Side-chain changes in a minibinder against a bacterial phosphatase-domain protein

The binder covered a patch of loops and helices on its target, a bacterial tyrosine specific protein phosphatases domain-containing protein. On this surface, charged arginines and glutamates lay among nonpolar proline, valine, leucine and methionine side chains.

Target sequence: MGHFESPTDLTFNRGLIADPEAFAREANAASWLFLCGEEFAEMEGGMSYASVQAAVPESTNVVSDPPWVLDTDLARKQVAALDQLPRPTLVTCRVGPRSSALVYLYAGLRAGASADEVLARAEADDAPFIRSDELKSWVAQNLEELS

Starting 94-residue minibinder: SEKYLKIIREIRENGVSSEGVQVLLNEMSQSKDSGIAEQAEVLLWYVFQLSKAGVDLKGFFEKLLDELEENPDDLAAVLKKFRKEARAIYIALQ

Folding the sequences together gives this model.
Amino acid sequence: MGHFESPTDLTFNRGLIADPEAFAREANAASWLFLCGEEFAEMEGGMSYASVQAAVPESTNVVSDPPWVLDTDLARKQVAALDQLPRPTLVTCRVGPRSSALVYLYAGLRAGASADEVLARAEADDAPFIRSDELKSWVAQNLEELS
Amino acid sequence: SEKYLKIIREIRENGVSSEGVQVLLNEMSQSKDSGIAEQAEVLLWYVFQLSKAGVDLKGFFEKLLDELEENPDDLAAVLKKFRKEARAIYIALQ
Repeated sequence: MGHFESPTDLTFNRGLIADPEAFAREANAASWLFLCGEEFAEMEGGMSYASVQAAVPESTNVVSDPPWVLDTDLARKQVAALDQLPRPTLVTCRVGPRSSALVYLYAGLRAGASADEVLARAEADDAPFIRSDELKSWVAQNLEELS
Repeated sequence: SEKYLKIIREIRENGVSSEGVQVLLNEMSQSKDSGIAEQAEVLLWYVFQLSKAGVDLKGFFEKLLDELEENPDDLAAVLKKFRKEARAIYIALQ
């Protein structure tokens, strides 16, 4: 148990991003998958996809802001987007739960890891999504359905 | 908890507004308590959307602030209640 390794070529955020350019530089990001919609740019502490596009040479925007339905179609789209982006890749949502969920889902899929192995590693790493029953279920279900 | 009560007092002193409540919810969404953080995140999105649509939420906000102050040990439950109410309002507009 615990053969699944913490992902190292995908970085997620923990909290709001004050300076997108500096954040991308610190992550040494070649690309950025942005999970927020246009409304986020108008919110407190928000940022635009344009800021993402300015910070890295390659980027994609696949929105999963509330009240989105966390389903397999969304997971499939986000995993496919990650397949197209060069590493190292930043994956960010507003404050970290949705982005960390996707990172662990993706890494688990590529490692052929079970839901139990992925969730145990995420728990040990104190990943933001592990505190959300909904996101944990989404990760576990899609590890099974997309494998 | 004491941080949130301070922010609530500031909101009341400056006049209850969507902008003030959104600041509070943003702080709560970054809580280490996942129940608080999860509910605040979703409620923040509904409050933002409803306010942008021009919905008068002053009564909603005053009740929310009252219940957060009255139930300092049950913040997640209060947020969940109001998230559900905000969702109902949002759906009615669709």

All structures and binding outcomes here were computed, with no experimental measurement behind them. In each round a script altered the current lead, the best design so far, and the variant was compared with that lead. Changed residues always belonged to the binder.

1. With glutamine 30 to leucine, tryptophan 45 to leucine and phenylalanine 48 to methionine, the current lead was predicted to remain the better binder. Gln30, in helix 2, had rested on target Leu16 and Val95, while Trp45 and Phe48, in helix 3, covered the area around target Glu39 and Met43. The variant could not be placed reliably, leaving its contacts unknown.

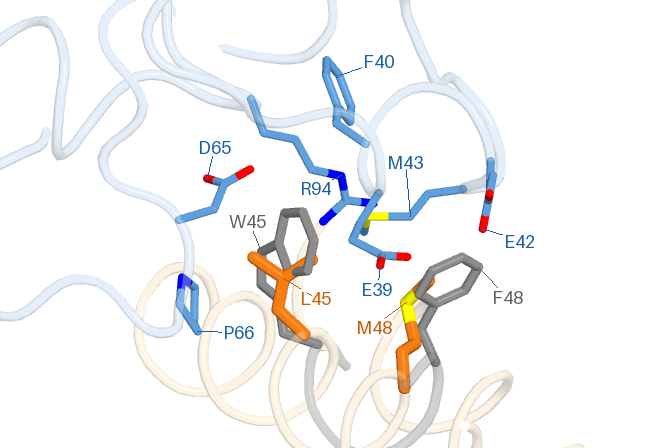
Tryptophan 45 to leucine and phenylalanine 48 to methionine near target Glu39, Met43 and Pro66, with old side chains gray, new ones orange and target residues blue. Only one of the repeated predictions is pictured each time, with dashes for its possible hydrogen bonds; the text follows the consensus of the predictions, so the two can differ.

2. For tryptophan 45 to leucine alone, affinity was estimated to be lower than the current lead's. The indole ring had lain against target Glu39, Phe40, Met43, Asp65 and Pro66. No dependable pose emerged with leucine, so this version of the binder may have relied on the ring's broad coverage.

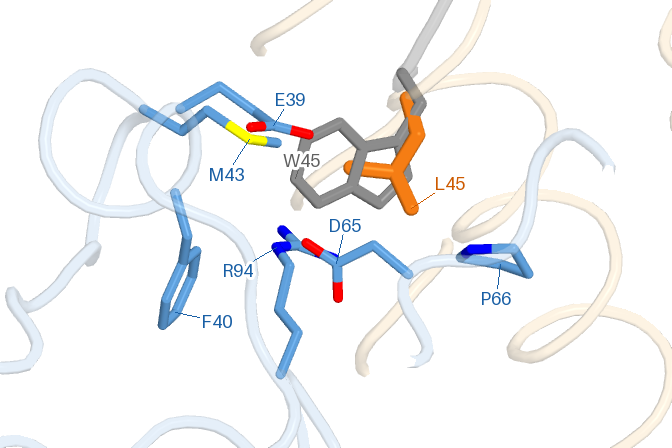
Tryptophan 45 to leucine beside target Phe40, Met43 and Pro66.

3. With glutamine 30 to arginine and phenylalanine 48 to tyrosine, the binder's modelled hold was weaker. The changes added a charge where Gln30 had met nonpolar target Leu16 and Val95, and a hydroxyl where Phe48 had met target Glu39, Glu42 and Met43. The new pose was uncertain, and either change could have been responsible.

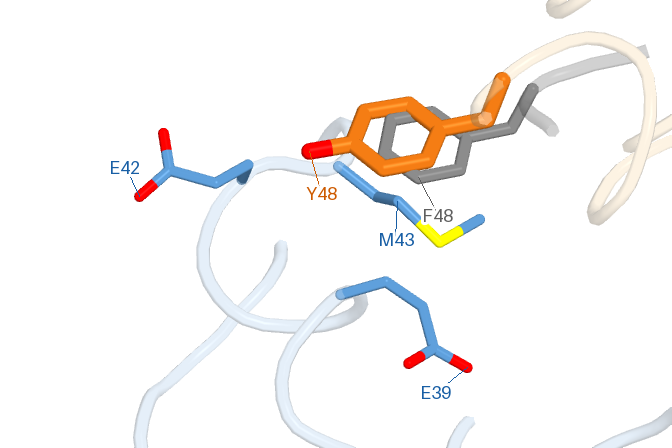
Phenylalanine 48 to tyrosine beside target Glu39, Glu42 and Met43.

4. By prediction, serine 29 to tryptophan with tryptophan 45 to arginine lowered affinity. Ser29 gave up the hydroxyl that had hydrogen-bonded to target Arg94, and position 45 traded its ring for a positive charge. Repulsion from nearby target arginines was plausible, though there was no trustworthy pose to check.

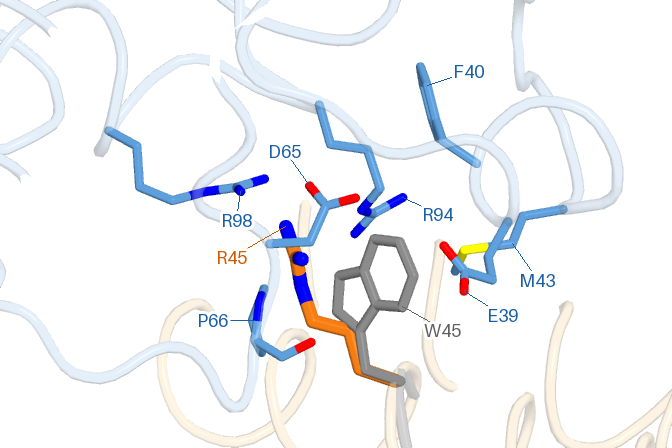
Tryptophan 45 to arginine, overlaid on the earlier pose, near target Asp65, Arg94 and Arg98.

5. Phenylalanine 48 to valine was computed to be unfavorable for binding. The variant's position was unresolved. Valine is shorter and less suited to helices, and this design perhaps could not spare the ring's reach toward target Glu39, Glu42 and Met43.

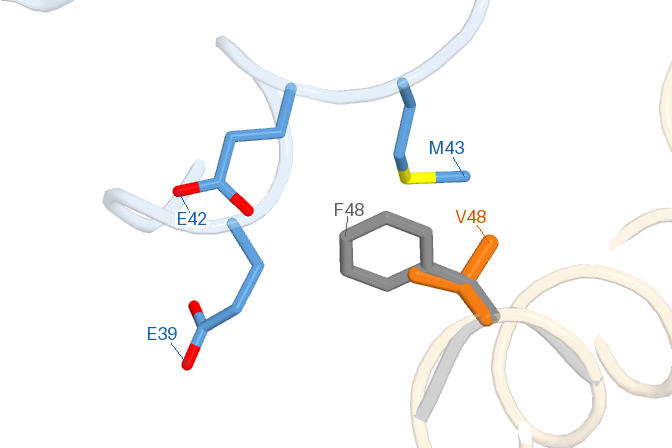
Phenylalanine 48 to valine, overlaid on the earlier pose, near target Glu42 and Met43.

6. With serine 29 to valine and glutamate 38 to arginine, the current lead was expected to remain by far the better binder. Ser29 had hydrogen-bonded to target Arg94, and Glu38, in helix 3, to target Ser132. Arginine might have complemented nearby target Glu134, but the variant found no convincing placement. The starting design remained the lead.

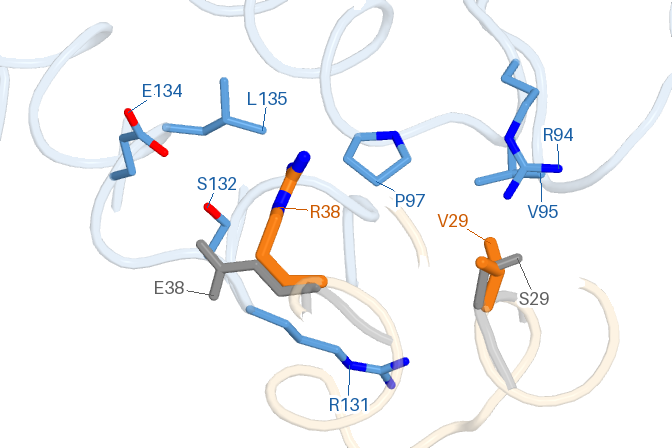
Glutamate 38 to arginine and serine 29 to valine, overlaid on the earlier pose, near target Arg94, Ser132 and Glu134.

7. For glutamate 41 to aspartate, estimated affinity was far higher, and the change was carried forward. Glu41, in helix 3, had formed salt bridges with target Arg94 and Arg98; Asp41 kept the former and also touched target Val95. Binder Asn26 gained contact with target Glu44, while binder Glu38 reached target Pro97 and lost its hydrogen bond to Ser132. The shorter acid may have let the helix sit more snugly.

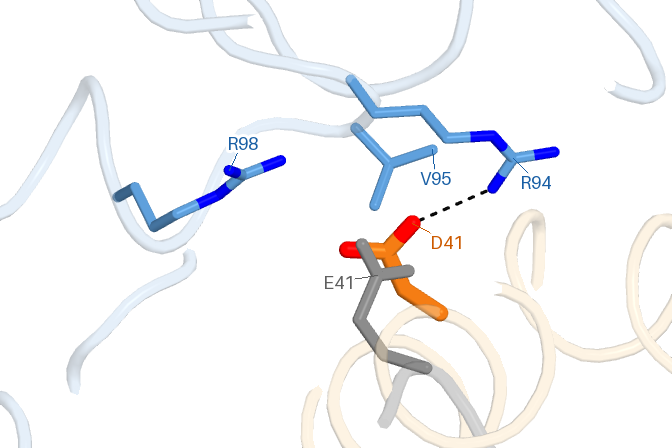
Glutamate 41 to aspartate beside target Arg94, Val95 and Arg98.

8. With leucine 44 to valine and arginine 87 to methionine, the predicted hold was far weaker. Leu44, in helix 3, had pressed against target Met43, whereas valine only grazed Met43 and Arg94. Position 87, in helix 5, made no lasting contact either way. Lost nonpolar packing was a likely cause, although neither change was tested alone.

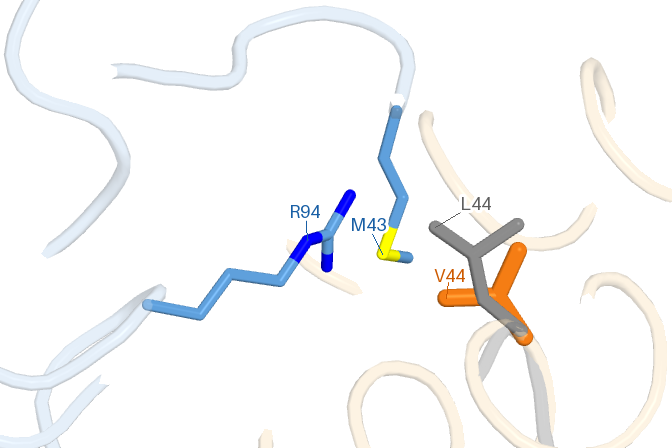
Leucine 44 to valine beside target Met43 and Arg94.

9. As modelled, tryptophan 45 to valine left affinity about the same, and the current lead stayed. Valine still touched target Glu39, Met43 and Pro66, but lost Asp65, Pro67 and the hydrogen bond to Glu39. New hydrogen bonds, from binder Ser34 to the target Arg131 backbone and binder Gln39 to target Glu134, may have compensated.

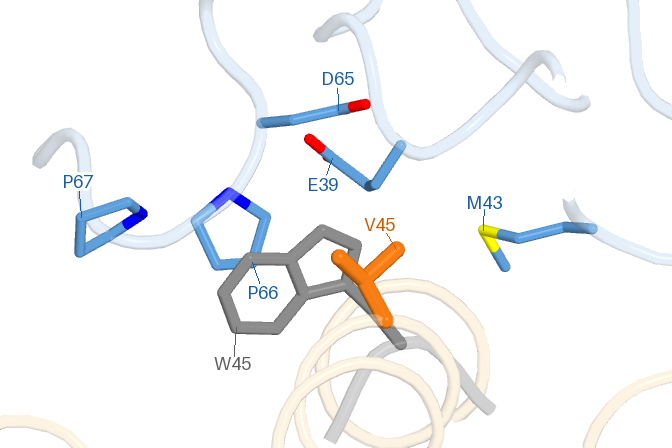
Tryptophan 45 to valine beside target Glu39, Met43 and Pro66.

10. Together, glutamate 38 to tyrosine, phenylalanine 48 to tyrosine and arginine 83 to proline were predicted to be highly unfavorable. Tyr38 added contact with target Leu135, Tyr48 lost target Glu42, and Pro83 lost the salt bridge to target Glu134. Proline could also have distorted helix 5, but the effects could not be separated.

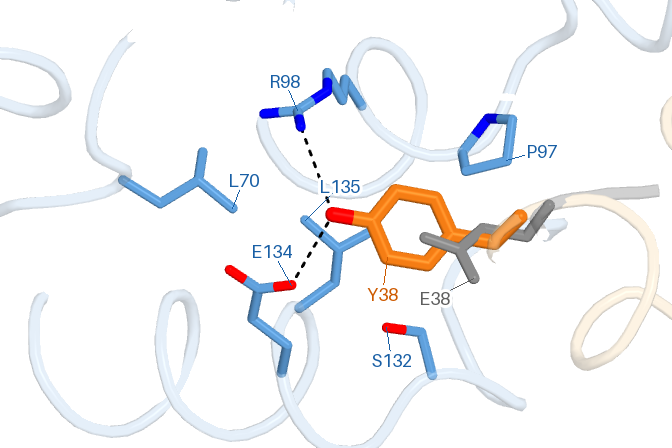
Glutamate 38 to tyrosine beside target Pro97, Ser132 and Leu135.

11. With tryptophan 45 to histidine, the variant was expected to match the current lead, and it was not kept. The smaller ring retained target Met43, Asp65 and Pro66, lost Glu39 and Pro67, and reached Arg94. Binder Gln49 took over hydrogen bonding to target Glu39, possibly offsetting the loss.

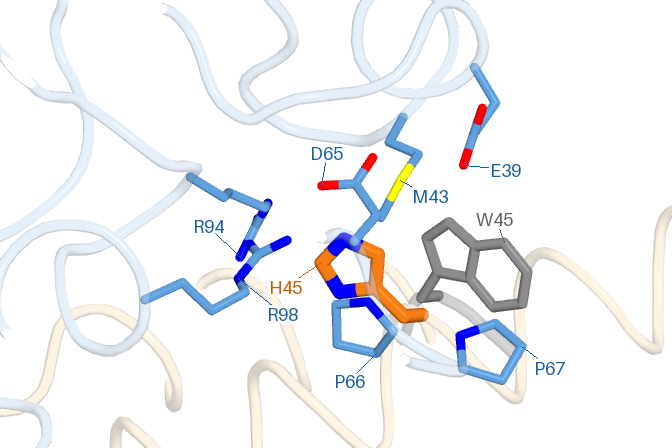
Tryptophan 45 to histidine beside target Met43, Asp65 and Pro66.

12. With valine 23 to lysine, glutamine 30 to glutamate and phenylalanine 48 to lysine, the computed hold was far weaker. Val23, in helix 2, had brushed target Glu44, Gln30 had touched target Leu16, and Phe48 had covered target Met43 and neighboring glutamates. Charges beside nonpolar surface may have been costly, but the binding arrangement was too uncertain to tell.

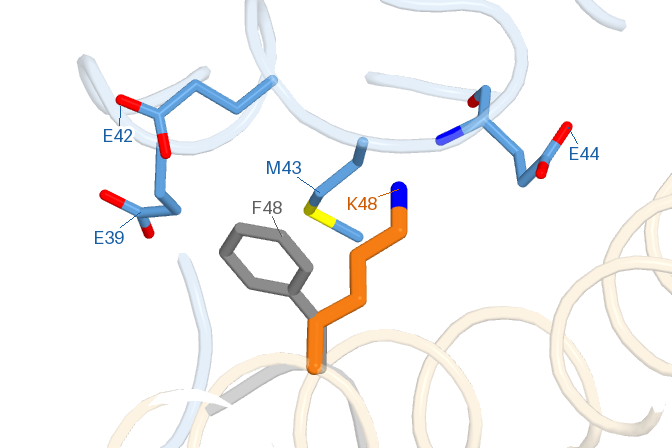
Phenylalanine 48 to lysine, overlaid on the earlier pose, near target Glu39, Glu42 and Met43.

13. For valine 23 to alanine, phenylalanine 48 to valine and lysine 84 to glutamate, estimated affinity was close to that of the current lead, which stayed. Ala23 made no steady contact, Val48 kept only target Met43, and Glu84, in helix 5, sat near the like-charged target Glu134. Target Glu39 lost its hydrogen bond from binder Trp45 but gained packing from binder Gln49. Compared with round 5, this suggested that valine's cost depended on the surrounding sequence.

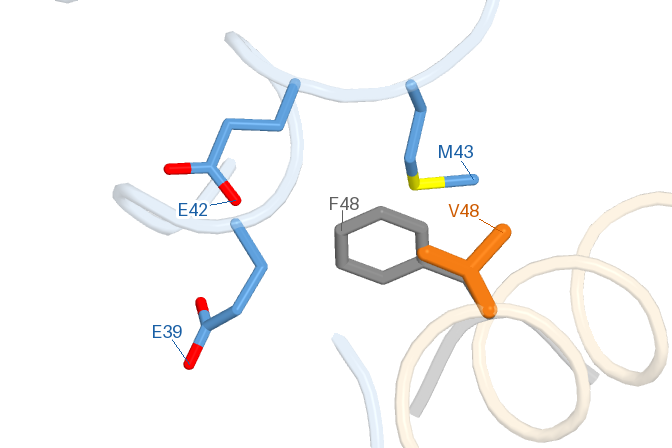
Phenylalanine 48 to valine beside target Glu39, Glu42 and Met43.

14. By prediction, aspartate 41 to methionine with arginine 83 to lysine lowered affinity greatly. Asp41 had formed a salt bridge with target Arg94, and Arg83 with target Glu134. No reliable pose remained. Lysine preserved its site's charge while methionine did not, making the lost acid the likelier, though unproven, cause.

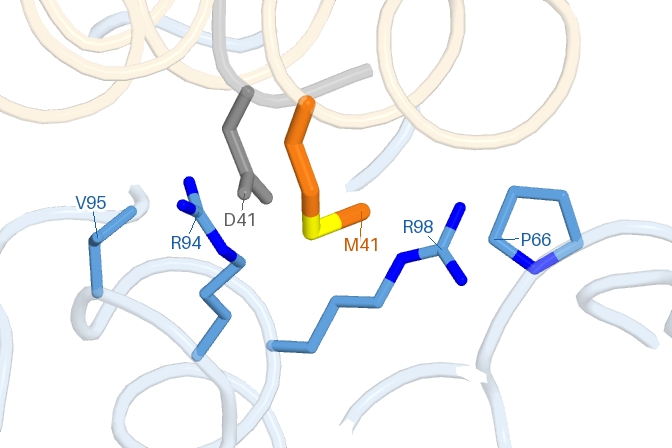
Aspartate 41 to methionine beside target Arg94, Val95 and Arg98.

15. Serine 34 to glycine with glutamate 38 to phenylalanine was computed to be favorable, and both changes were kept. Ser34, in helix 3, had leaned on target Arg131; glycine only skimmed that area. Glu38 had touched target Pro97 and Ser132, whereas Phe38 lay against Pro97, Arg98, Glu134 and Leu135. Binder Ser29 also reached target Val95, and binder Gln39 hydrogen-bonded to target Glu134. A ring plausibly suited this partly nonpolar patch better than an acid, though glycine may have contributed.

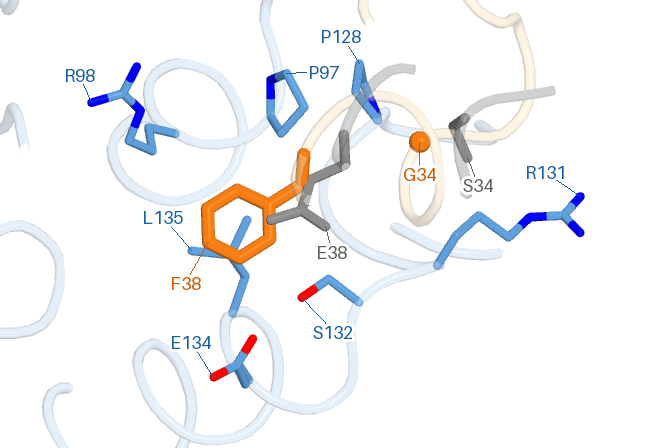
Glutamate 38 to phenylalanine and serine 34 to glycine near target Pro97, Arg131 and Leu135.

16. With asparagine 26 to serine and aspartate 41 to glutamate, the current lead was predicted to remain much the better binder. Position 26, in helix 2, still touched target Glu44 and hydrogen-bonded to Arg94. Either acid at 41 now bridged target Arg94 and Arg98 and touched Val95. The contacts did not explain the drop, although it agreed with the preference for aspartate in round 7.

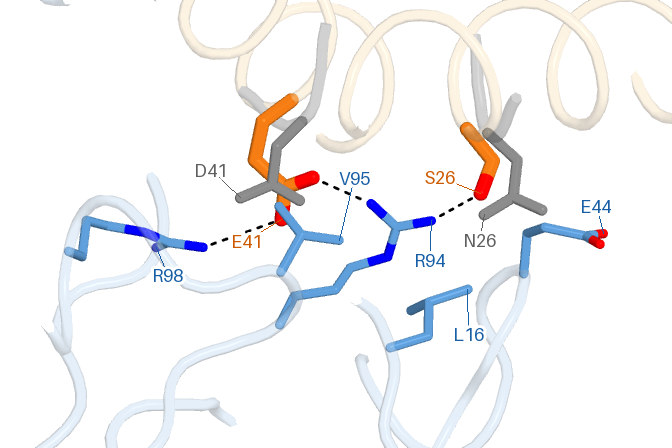
Aspartate 41 to glutamate and asparagine 26 to serine near target Glu44, Arg94 and Arg98.

17. For glycine 34 to tryptophan, valine 42 to leucine and arginine 87 to glutamate, estimated affinity was higher, and all were carried forward. Each position had previously made only glancing contact. Now Trp34 spread over target Arg14, Pro97, Pro128 and Arg131; Leu42, in helix 3, met target Pro66, Val69 and Arg98; and Glu87 rested on target Pro67. Together, the added packing probably outweighed contacts lost by binder Ser29 and Phe38.

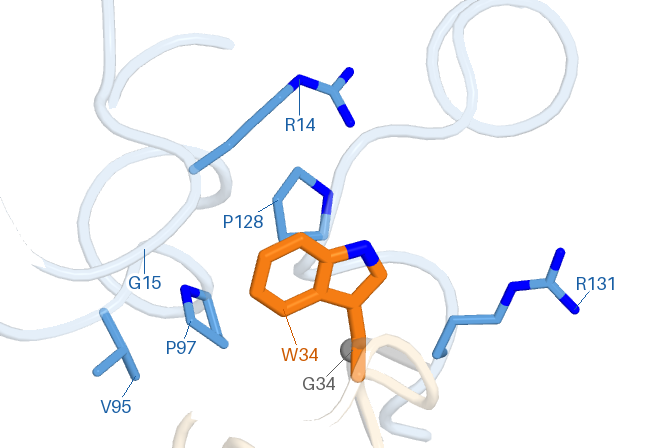
Glycine 34 to tryptophan beside target Arg14, Pro97, Pro128 and Arg131.

18. With phenylalanine 38 to tyrosine, the modelled hold was essentially unchanged, and phenylalanine stayed. Both rings touched target Pro97, Ser132 and Leu135. Tyrosine added target Glu134 while binder Lys80 lost it, so the hydroxyl appeared to bring no net benefit.

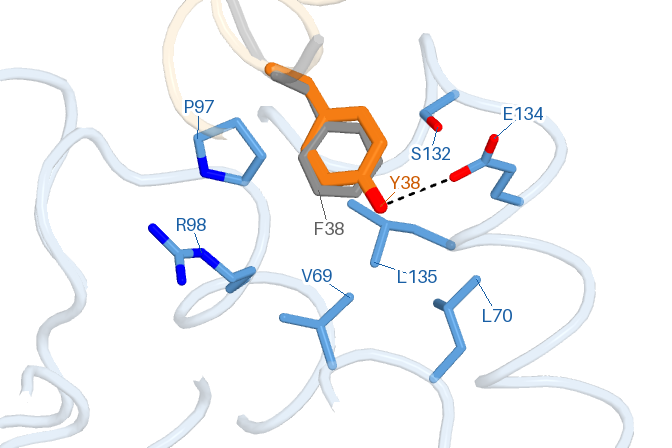
Phenylalanine 38 to tyrosine beside target Pro97, Glu134 and Leu135.

The best design overall came from round 17: SEKYLKIIREIRENGVSSEGVQVLLNEMSQSKDWGIAFQADLLLWYVFQLSKAGVDLKGFFEKLLDELEENPDDLAAVLKKFRKEAEAIYIALQ

It differed from the start by Trp34, Phe38, Asp41, Leu42 and Glu87, and was predicted to bind far better, with a confidently modelled interface.

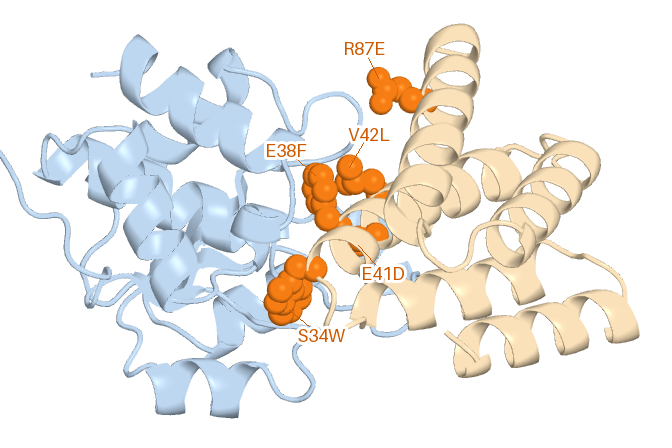
The final complex, with the target pale blue, the binder pale orange and side chains that differ from the start as orange spheres.

The predictions favored an interface carried by binder helix 3, with a short acid at 41 facing target Arg94 and Arg98. Around it, they favored combinations supplying bulky side chains: tryptophan at 34 and phenylalanine or tyrosine at 38 near target Pro97, leucine at 42 near target Val69, and leucine at 44 on target Met43. Binder Trp45 and Phe48 remained safe choices, although some smaller replacements were tolerated once Asp41 was present. At the flanks, the best design kept binder Asn26 and Ser29 hydrogen-bonded to target Arg94, binder Lys52 paired with target Glu42, and binder Arg83 with target Glu134. The clearest thing to avoid was the longer acid at 41. On evidence from combined changes only, the predictions also disfavored removing that charge, shortening Leu44, placing charges at 30, 45 or 48, and putting proline into helix 5.